Interviewer: The target is a glycosyl hydrolase from Actinomycetota, with this sequence: MLAASPTSGTVLATTSAGLLMSQDEGTTWTSLAPPEVAVLAAWADEETIVTSSAAGRLATSSDAGQTWTLHPKSIGPAEALWAGRTSDGQLEIIASVNGRVISTTDAGRTTQTLVQ

The starting antibody Fv, numbered sequentially along each chain, is: VH: EVQLQESGPSLVKPSQTLSLTCSVTGDLIYEPGASWIRKFPGNKLEYMGYITINGKTNYHPSLKSRISITRDTSKNQHYLQLSSVTTEDTATYYCANGQWAYWGEGTLVTVSA VL: DIVLTQSPATLSVTPGDSVSLSCRASQSVDYNLHWYQQKSHESPRLLIKYAFIRESGIPSRFSGSGSGTDFTLSINSVETEDFGMYFCQQDLSLPFTFGGGTKLEIK

Structure prediction before any mutation:
């Protein structure tokens, strides 16, 4: 799975070798180490990464993958993940889970269904 | 597998600048940054600072006026400079990758006249 | 700065004993508490990350628990290679900090 930064050529890839990042459009790759194996990843901005494990636990980094916060409450096994910012700057995560579209602004502590 | 190795002088005189290099080799090319940590005599560990893959730095507030962490991505190297050293800066200096799962072997730096 | 207080300072045990090492934070660090082992003349080795996740290659006799301010590293049936220093470390709040360590030594 690939995720491109909205403002740079930086790309994330979830692979069997782990979460990888390229800053040169796929020419070279760096291994990142989120708290758990990431099956989905998304950029919210040039420094902010969100990952989801297979079990639906989210992790976030605000320093381009240098350090991470684990959010142990599962949102359920997601099929797709998007990250961005609300108008007041909060991290917003939108996921497709079991055929529903959900959103969270507290990294999965609470969720709101947008589309059933 | 990733290997990190510190290099630089083992003896530095007071008031000089301590300069160390962290070289990264192995499976992971272009690590997302280095953290620098030191261990004082008496087994006290101190976080010094880090540099992210985007080149942004964070420094321990007590060191902020004297520390610089930089990188050269083409060489897979990260650099620590600590200016105006005193004998209190005598420590074993480590570099570590971004998640602190891989550490260098450490290099003892003694600050002495 | 968040202070991490480790106790006890020293544990003297016989191989085969089970032990628990404590780390207490001066304010909540959520799950951002990590455990390292450092043997004489070696670099620190990451054992447990994010309070309870065992690092790859770490034996199952090591486990971690806790969240917020109170954390425990447990070693079930200590082996001779386990003697050395154990440190906790937090990376929720800058500056990142380490505990003072617990020395695990043979009785």
């Amino acid at each position: 799975m690939l995720a491109a930064s909205p403002t740079s050529g930086t790309v994330l890839a979830t692979t069997s070798a782990g979460l990888l990042m390229s800053q040169d459009e796929g020419t070279t790759w760096t291994s990142l180490a989120p708290p758990e194996v990431a099956v989905l990843a998304a950029w919210a901005d040039e420094e902010t990464i969100v990952t989801s494990s297979a079990a639906g636990r989210l992790a976030t980094s605000s320093d381009a993958g240098q350090t991470w916060t684990l959010h142990p409450k599962s949102i359920g096994p997601a099929e797709a993940l998007w990250a961005g910012r609300t108008s007041d700057g909060q991290l917003e995560i939108i996921a497709s889970v079991n055929g529903r579209v959900i959103s969270t602004t507290d990294a999965g502590r609470t969720t709101q269904t947008l589309v059933q | 597998e990733v290997q990190l190795q510190e290099s630089g002088p083992s003896l530095v005189k007071p008031s000089q600048t301590l300069s160390l290099t962290c070289s990264v080799t192995g499976d992971l090319i272009y690590e997302p940054g280095a953290s620098w940590i030191r261990k004082f005599p008496g087994n006290k560990l101190e976080y010094m600072g880090y540099i992210t893959i985007n080149g942004k730095t964070n420094y321990h507030p007590s060191l902020k006026s004297r520390i610089s962490i930089t990188r050269d991505t083409s060489k897979n190297q990260h650099y620590l400079q600590l200016s105006s050293v005193t004998t209190e800066d005598t420590a074993t200096y480590y570099c570590a990758n971004g998640q602190w799962a891989y550490w260098g072997e450490g290099t003892l730096v003694t600050v002495s006249a | 700065d968040i202070v991490l207080t480790q106790s006890p300072a020293t544990l003297s045990v016989t191989p085969g004993d089970s032990v628990s090492l404590s780390c207490r934070a001066s304010q909540s660090v959520d799950y951002n508490l990590h455990w390292y082992q450092q043997k004489s003349h070696e670099s620190p080795r990451l054992l447990i990350k994010y309070a309870f996740i065992r690092e790859s290659g770490i034996p199952s006799r090591f486990s971690g628990s806790g969240s917020g301010t109170d954390f425990t590293l447990s070693i079930n049936s200590v082996e001779t290679e386990d003697f050395g220093m154990y440190f906790c470390q937090q990376d929720l709040s800058l500056p990142f900090t380490f505990g003072g360590g617990t020395k695990l030594e043979i009785k």

Designer: All structures and binding outcomes here are computed predictions rather than measurements.

Interviewer: In which direction does binding move with VH I29F/S35Y and VL Y50S?

Designer: Sharply downward, as predicted. VL Tyr50, in CDR-L2, normally rests against target Pro35, Trp68 and Leu70, while VH Ile29 and Ser35 only graze the target. The mutant has no reliable pose. Serine probably cannot cover that hydrophobic patch, though the bulkier VH residues may also interfere.

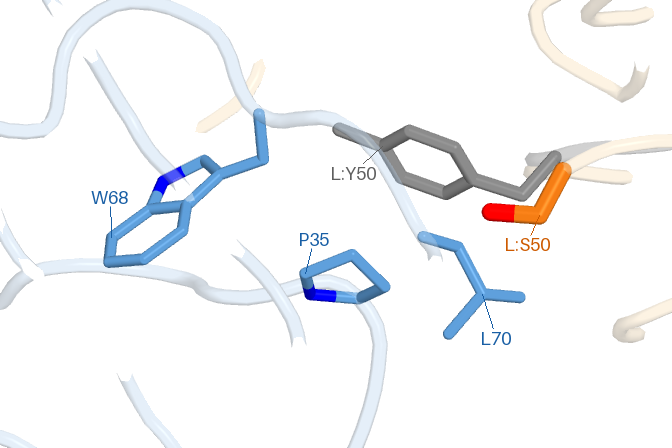
VL Y50S overlaid on the parent pose near target Pro35, Trp68 and Leu70, with the old side chain gray, the new one orange and target residues blue. Throughout, dashed lines are the polar contacts of just the one model drawn; the text goes by what most predictions agree on, which may be fewer bonds.

Interviewer: Any binding penalty from VH Y30H/I53H/N54R?

Designer: None predicted, and no bonus either. His30 loses a faint contact. In CDR-H2, His53 keeps Ile53's packing on target Met21 and adds hydrogen bonds to Gln23 and Ala64. Arg54 trades Asn54's hydrogen bonds with target Gln23 and Glu47 for a Glu47 salt bridge and a bond to the Glu46 backbone. The exchanges seem to balance, and the parent sequence stays.

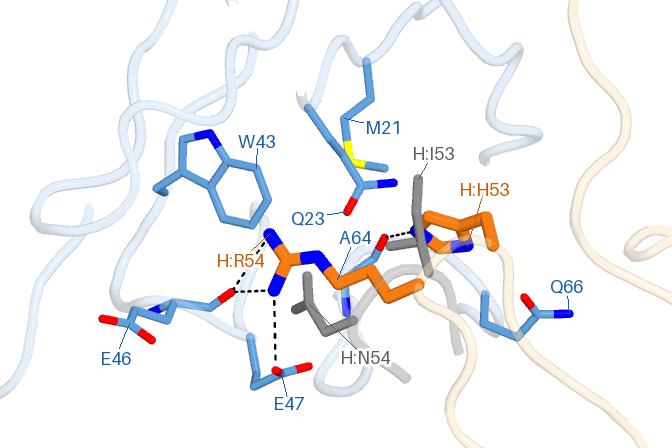
VH I53H/N54R with target Met21, Gln23, Glu46, Glu47 and Ala64.

Interviewer: Does the mutant with VH Y30Q/G33T and VL Y31M bind less well than the parent sequence?

Designer: Yes, less well in the prediction. VH Gln30 remains peripheral, and VL Met31 takes over tyrosine's contact with target Pro72. VH Thr33 and Gln99 gain hydrogen bonds to target Gln66, but VH Tyr50 stops packing on that residue and VH Ile53 leaves target Met21. The new bonds apparently fail to repay the lost packing.

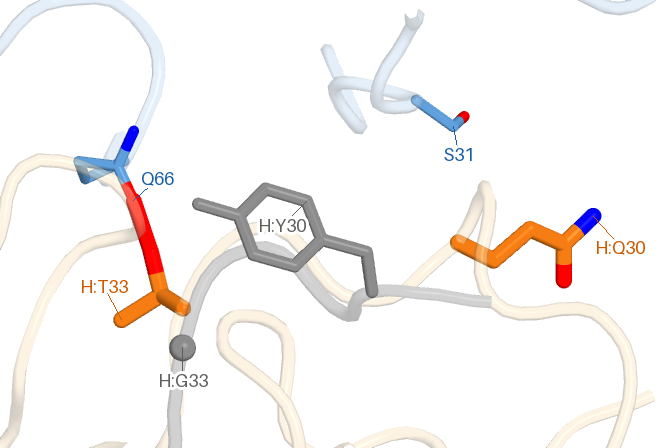
VH Y30Q/G33T near target Ser31 and Gln66, with the parent overlaid on the new pose.

Interviewer: What impact do VH K56E and VL Y31G/Y50V have on binding strength?

Designer: Predicted strength falls steeply, and the pose becomes uncertain. VH Lys56 forms a salt bridge with target Glu47, so glutamate would bring like charges together. The VL changes remove the rings covering target Pro72 and the Pro35 patch. Any of these could be responsible.

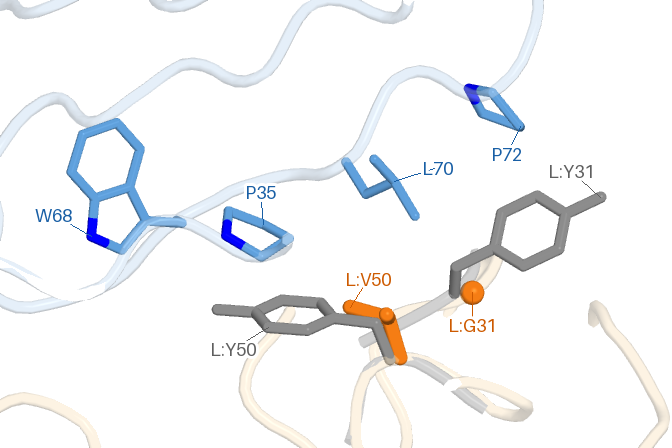
VL Y31G/Y50V overlaid on the parent pose near target Pro35, Trp68, Leu70 and Pro72.

Interviewer: Which way does binding go with VH Y30F/K56N and VL N32M?

Designer: Far downward, the prediction says, with no dependable pose. Asparagine at VH 56 lacks the charge to pair with target Glu47. In CDR-L1, methionine cannot reproduce Asn32's side-chain hydrogen bonding to the target Trp68 backbone. Those losses seem likelier causes than removing the hydroxyl from peripheral VH Tyr30.

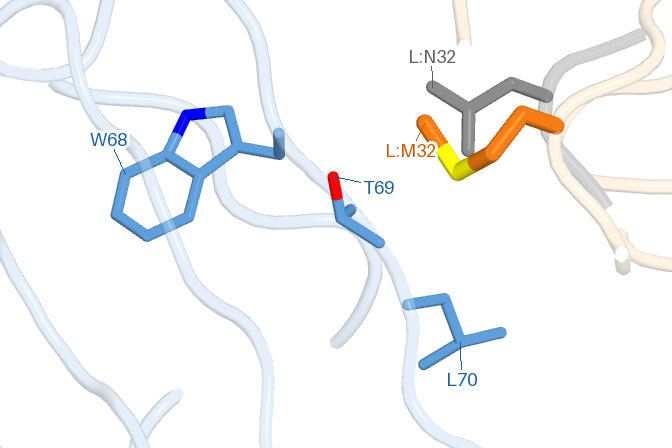
VL N32M beside target Trp68, Thr69 and Leu70.

Interviewer: Is there a penalty for VH I29R/G98N/Q99G?

Designer: None; it's a predicted bonus, and this becomes the parent sequence. The contacts don't explain why. Arg29 holds no steady contact where isoleucine grazed target Trp29 and Thr30. In CDR-H3, Asn98 brushes more surface than glycine did, around target Ser31 to Ala33, Gly65 and Gln66, while Gly99 gives up most of glutamine's packing on Ala33. Perhaps the loop settles more easily with glycine there.

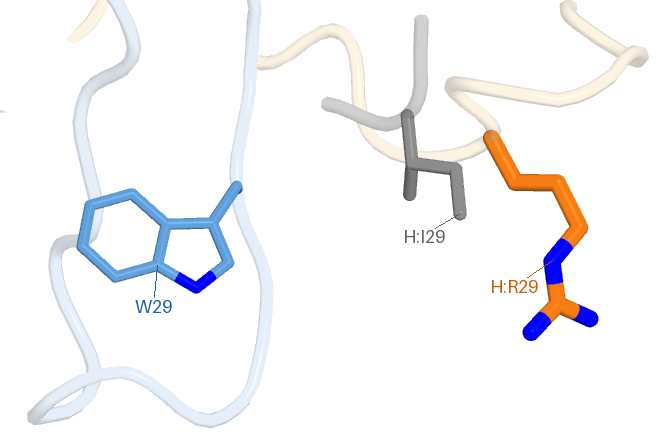
VH I29R near target Trp29.

Interviewer: Do VH Y50K and VL Y50I/I53M leave it binding less well?

Designer: Yes, much less well by prediction, and it cannot be placed reliably. VH Tyr50 packs against target Gln66, and VL Ile53 against Pro35 and Glu36. Both are replaced by flexible chains as VL Tyr50 loses its ring. The VL replacements are still hydrophobic, so shape may matter as much as greasiness.

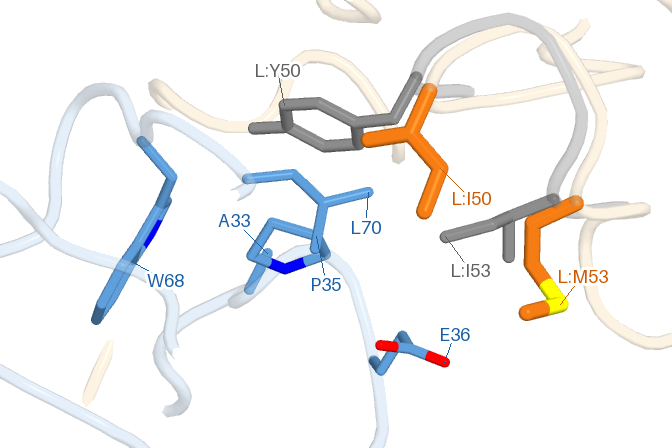
VL Y50I/I53M overlaid on the parent pose near target Pro35, Glu36, Trp68 and Leu70.

Interviewer: How do VH G99T and VL Y50I/I53F affect binding strength?

Designer: Expected strength drops heavily, again without a trustworthy pose. Threonine adds bulk near target Ala33. Phenylalanine supplies a ring at VL 53, by target Pro35 and Glu36, but in this combination it does not appear to stand in for the one removed from VL 50.

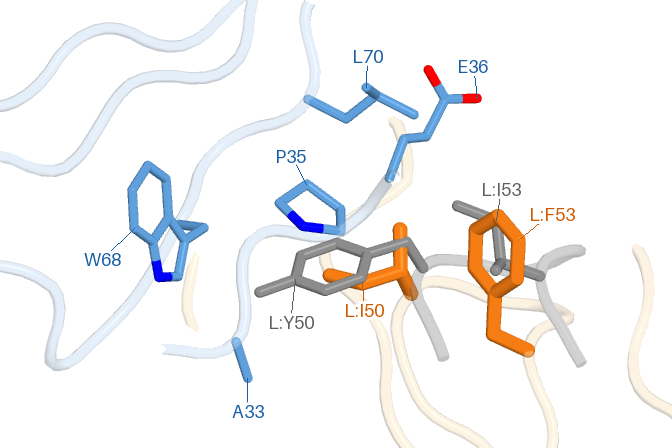
VL Y50I/I53F with target Ala33, Pro35, Glu36, Trp68 and Leu70.

Interviewer: What direction does binding take with VH N98D and VL N32Y/D91E?

Designer: Steeply downward in the model, which finds no convincing pose. VL Tyr32 puts a large ring where asparagine bonds to the target Trp68 backbone. VH Asp98 introduces charge near target Gln66, and VL Glu91 lengthens an acid that grazed Thr67. Crowding or poorly accommodated charge could each contribute.

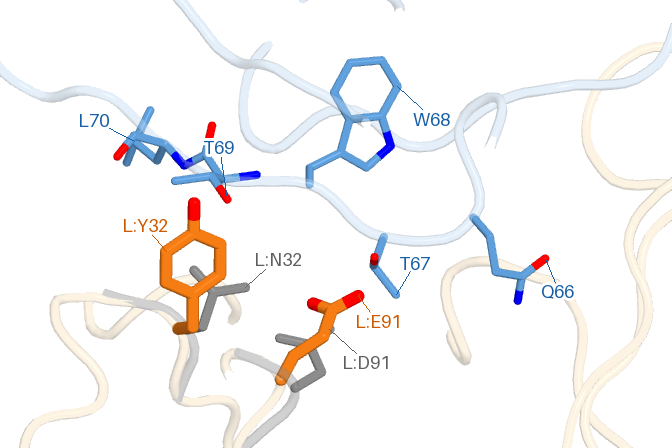
VL N32Y/D91E overlaid on the parent pose near target Gln66, Thr67 and Trp68.

Interviewer: Any cost to binding from VH Y30K/N98I and VL Y31L?

Designer: Yes, a large predicted penalty. The pose shifts, and none of the new side chains holds a steady contact. The light touches of VH Tyr30 and Asn98 disappear, as does VL Tyr31's packing on target Pro72, and VL Ile53 leaves target Pro35. A flat ring may suit Pro72 better than branched leucine does.

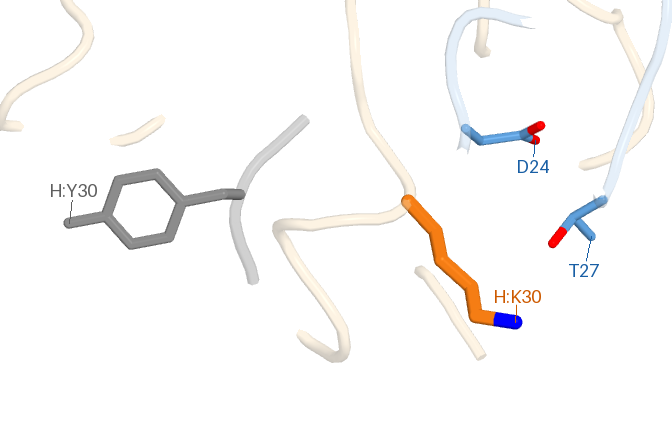
VH Y30K near target Asp24 and Thr27, with the parent overlaid on the new pose.

Interviewer: Does the VH N54L/N98G/G99T mutant bind less well than the parent sequence?

Designer: Yes, it is predicted to. Leu54 packs against target Ala64 but cannot keep asparagine's hydrogen bond to Gln23. Gly98 only skims target Gln66, Thr99 packs on Ala33, and VH Arg29 gains a backbone hydrogen bond with target Ser31. The lost polar partner at 54 and the reduced reach at 98 may outweigh those gains.

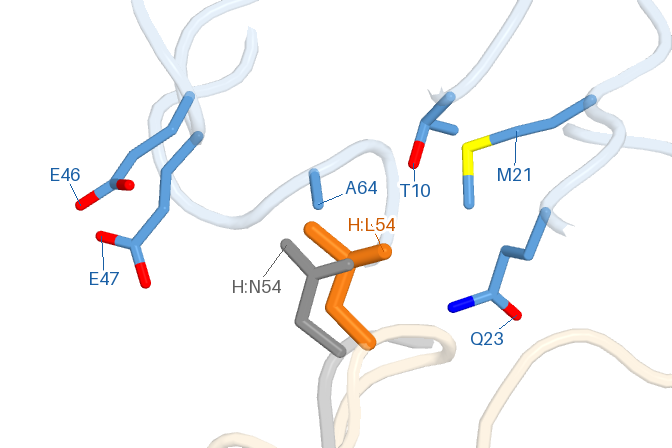
VH N54L with target Gln23, Glu47 and Ala64.

Interviewer: What do VH N98Y and VL F52L/D91W do to binding strength?

Designer: Computed strength decreases greatly, and no pose is credible. Large rings replace small polar residues that lightly touch the target around Gln66 and Thr67, where there may be too little room. VL Leu52 also removes the phenylalanine ring that lies against target Leu70.

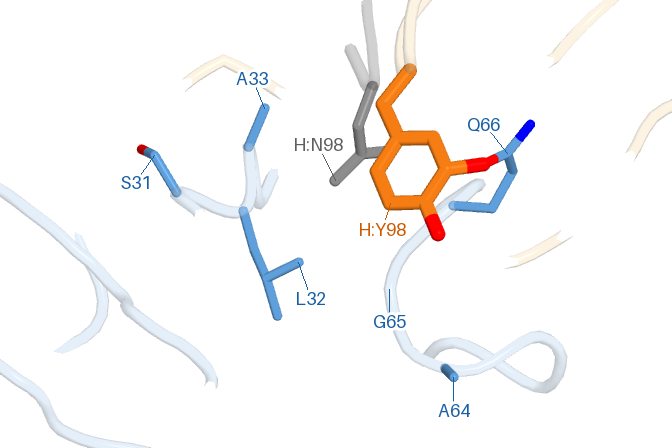
VH N98Y near target Ser31, Leu32, Ala33, Gly65 and Gln66.

Interviewer: Which way does binding move with VH P32G/N98T and VL V29I?

Designer: Upward, by prediction, so this is the new parent sequence. VH Thr98 packs against target Gln66, which asparagine only brushed. VH Gly32 still just grazes target Thr30, and VL 29 has no steady contact before or after. VH Arg29 now packs on target Thr30 and forms a backbone hydrogen bond with Ser31. Removing proline may let CDR-H1 settle closer, though no single change can take the credit.

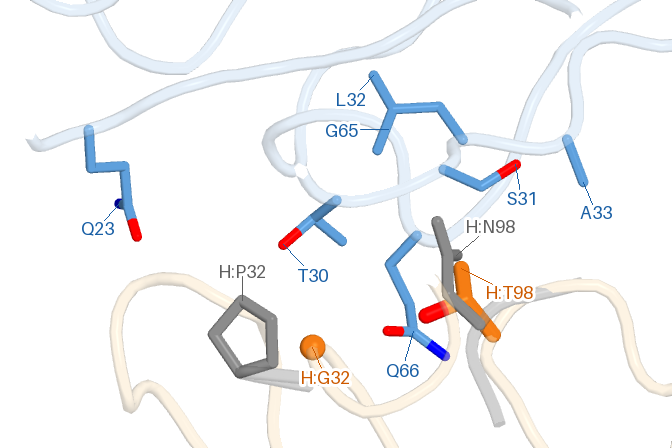
VH P32G/N98T with target Thr30, Ser31 and Gln66.

Interviewer: Is there a binding penalty from VH R29F/G33D/N54R?

Designer: Yes, a heavy one is predicted. Phe29 loses arginine's contacts with target Trp29, Thr30 and Ser31. Arg54 merely packs on target Gln23, without asparagine's hydrogen bonds to Gln23 and Glu47. Asp33, like glycine, only grazes target Gln66, while VH Thr98 loses its packing there and VH Tyr30 leaves Ser31. Arg54 was tolerated earlier, so its effect probably depends on its neighbors.

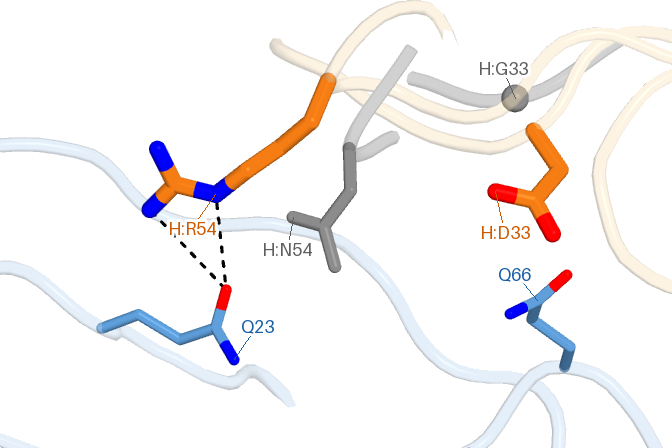
VH G33D/N54R near target Gln23 and Gln66, with the parent overlaid on the new pose.

Interviewer: With VH G32S/G99L and VL Y50R, does it bind less well?

Designer: Yes, far less well as modeled, with its placement in doubt. Arginine brings a charge to the hydrophobic patch of target Pro35, Trp68 and Leu70. The VH changes also replace glycines near target Thr30 and Ala33, possibly restricting both loops.

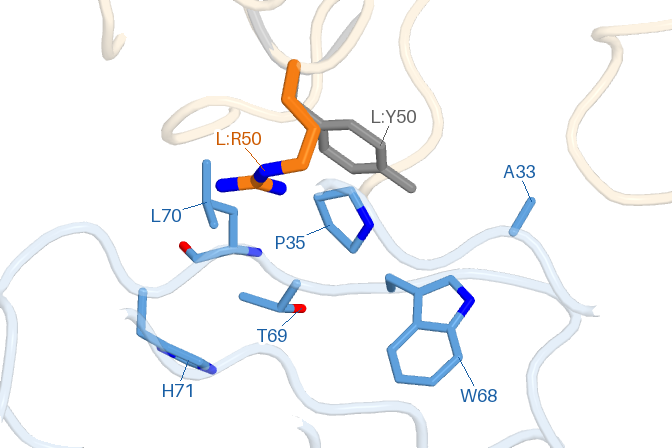
VL Y50R overlaid on the parent pose near target Pro35, Trp68 and Leu70.

Interviewer: What is the impact of VH Y50I/T52L/K56R on binding strength?

Designer: A large predicted decrease. Leu52 still packs on target Gln66, and Arg56 keeps the salt bridge to Glu47, but Ile50 loses tyrosine's contact with Gln66. VH Ile53 moves from target Gln23 toward Gln66, and VH Asn54 loses its hydrogen bonds. Keeping the charge seems insufficient when the rest of CDR-H2 is disturbed.

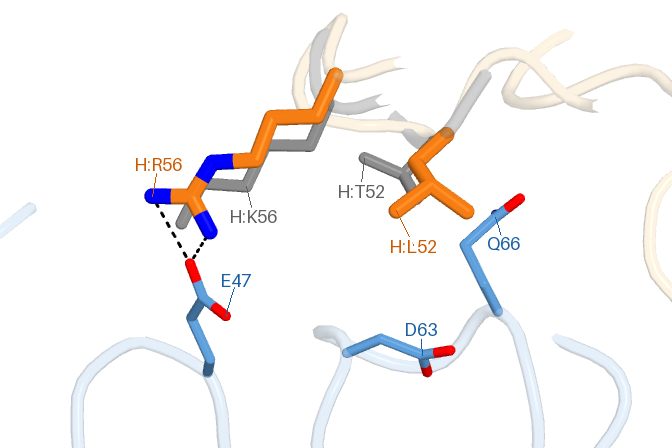
VH T52L/K56R with target Glu47, Asp63 and Gln66.

Interviewer: In which direction do VH Y50D and VL K49V/Y50R take binding?

Designer: Strongly downward in the prediction, and the antibody adopts a different pose. VH Asp50 has no steady contact in place of tyrosine's with target Gln66. VL framework residue 49 moves from skimming target Pro34 and Pro35 to packing on Lys73. VL Arg50 abandons the hydrophobic patch and bonds to the backbone of target Ser74, Gly108 and Arg109. These new contacts apparently cannot replace the original fit.

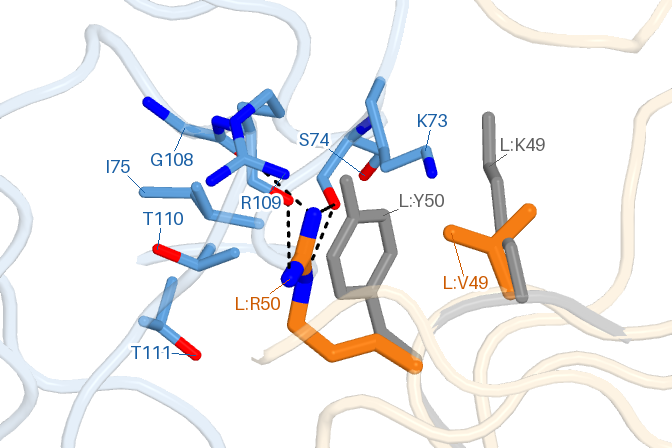
VL K49V/Y50R near target Lys73, Ser74, Gly108, Arg109 and Thr111, with the parent overlaid on the new pose.

Interviewer: Any penalty from VL Y50K/F52Y/L92I?

Designer: Yes, a severe one is expected, and the pose is unresolved. Tyr52 keeps the ring that meets target Leu70, and Ile92 is a modest change at a position that grazes Thr69. Lysine replacing the ring against target Pro35, Trp68 and Leu70 is the likeliest cause.

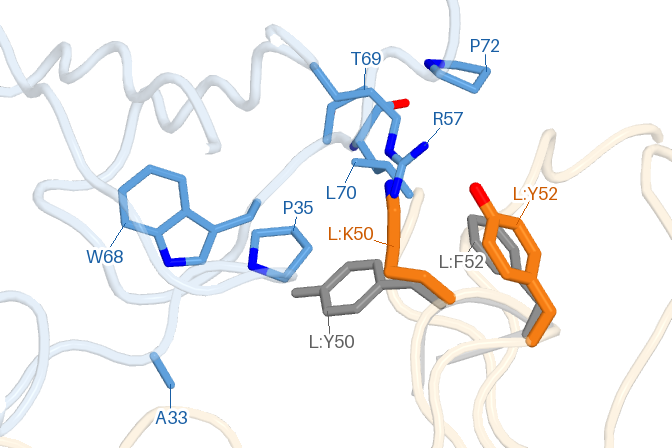
VL Y50K/F52Y overlaid on the parent pose near target Pro35, Trp68 and Leu70.

Interviewer: Which design comes out best overall?

Designer: The one carrying VH I29R/P32G/G98T/Q99G and VL V29I. It is predicted to bind far better than the start, with a confidently modeled interface: VH: EVQLQESGPSLVKPSQTLSLTCSVTGDLRYEGGASWIRKFPGNKLEYMGYITINGKTNYHPSLKSRISITRDTSKNQHYLQLSSVTTEDTATYYCANTGWAYWGEGTLVTVSA VL: DIVLTQSPATLSVTPGDSVSLSCRASQSIDYNLHWYQQKSHESPRLLIKYAFIRESGIPSRFSGSGSGTDFTLSINSVETEDFGMYFCQQDLSLPFTFGGGTKLEIK

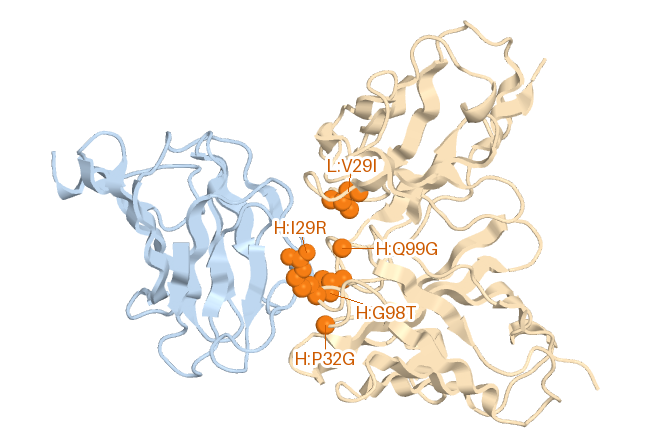
The whole final complex, with the target pale blue, the binder pale orange and side chains that differ from the start as orange spheres.

Interviewer: What does this target want from a binder?

Designer: The predictions favor aromatic cover for its hydrophobic patch: VL Tyr50 on target Pro35, Trp68 and Leu70, flanked by VL Phe52 and Ile53. Every mutant replacing that tyrosine fares far worse, although each carries other changes too. Nearby, they favor VL Tyr31 on target Pro72 and a small polar VL Asn32 for the Trp68 backbone, with VL Phe96 resting on target Thr67.

On the VH side, they favor Tyr50, Thr52 and a compact Thr98 around target Gln66, Ile53 against Met21, Asn54 bonding to Gln23 and Glu47, and a positive Lys56 facing Glu47. His53 with Arg54 is a tolerated alternative in the starting background. The improvements come with VH Arg29 along target Trp29 to Ser31 and glycines at VH 32 and 99, though these changes are never tested alone.

The predictions argue against removing either Tyr50 ring, neutralizing or reversing the charge at VH 56, putting bulky residues at VH 98 or VL 32, and giving up established packing for extra hydrogen bonds.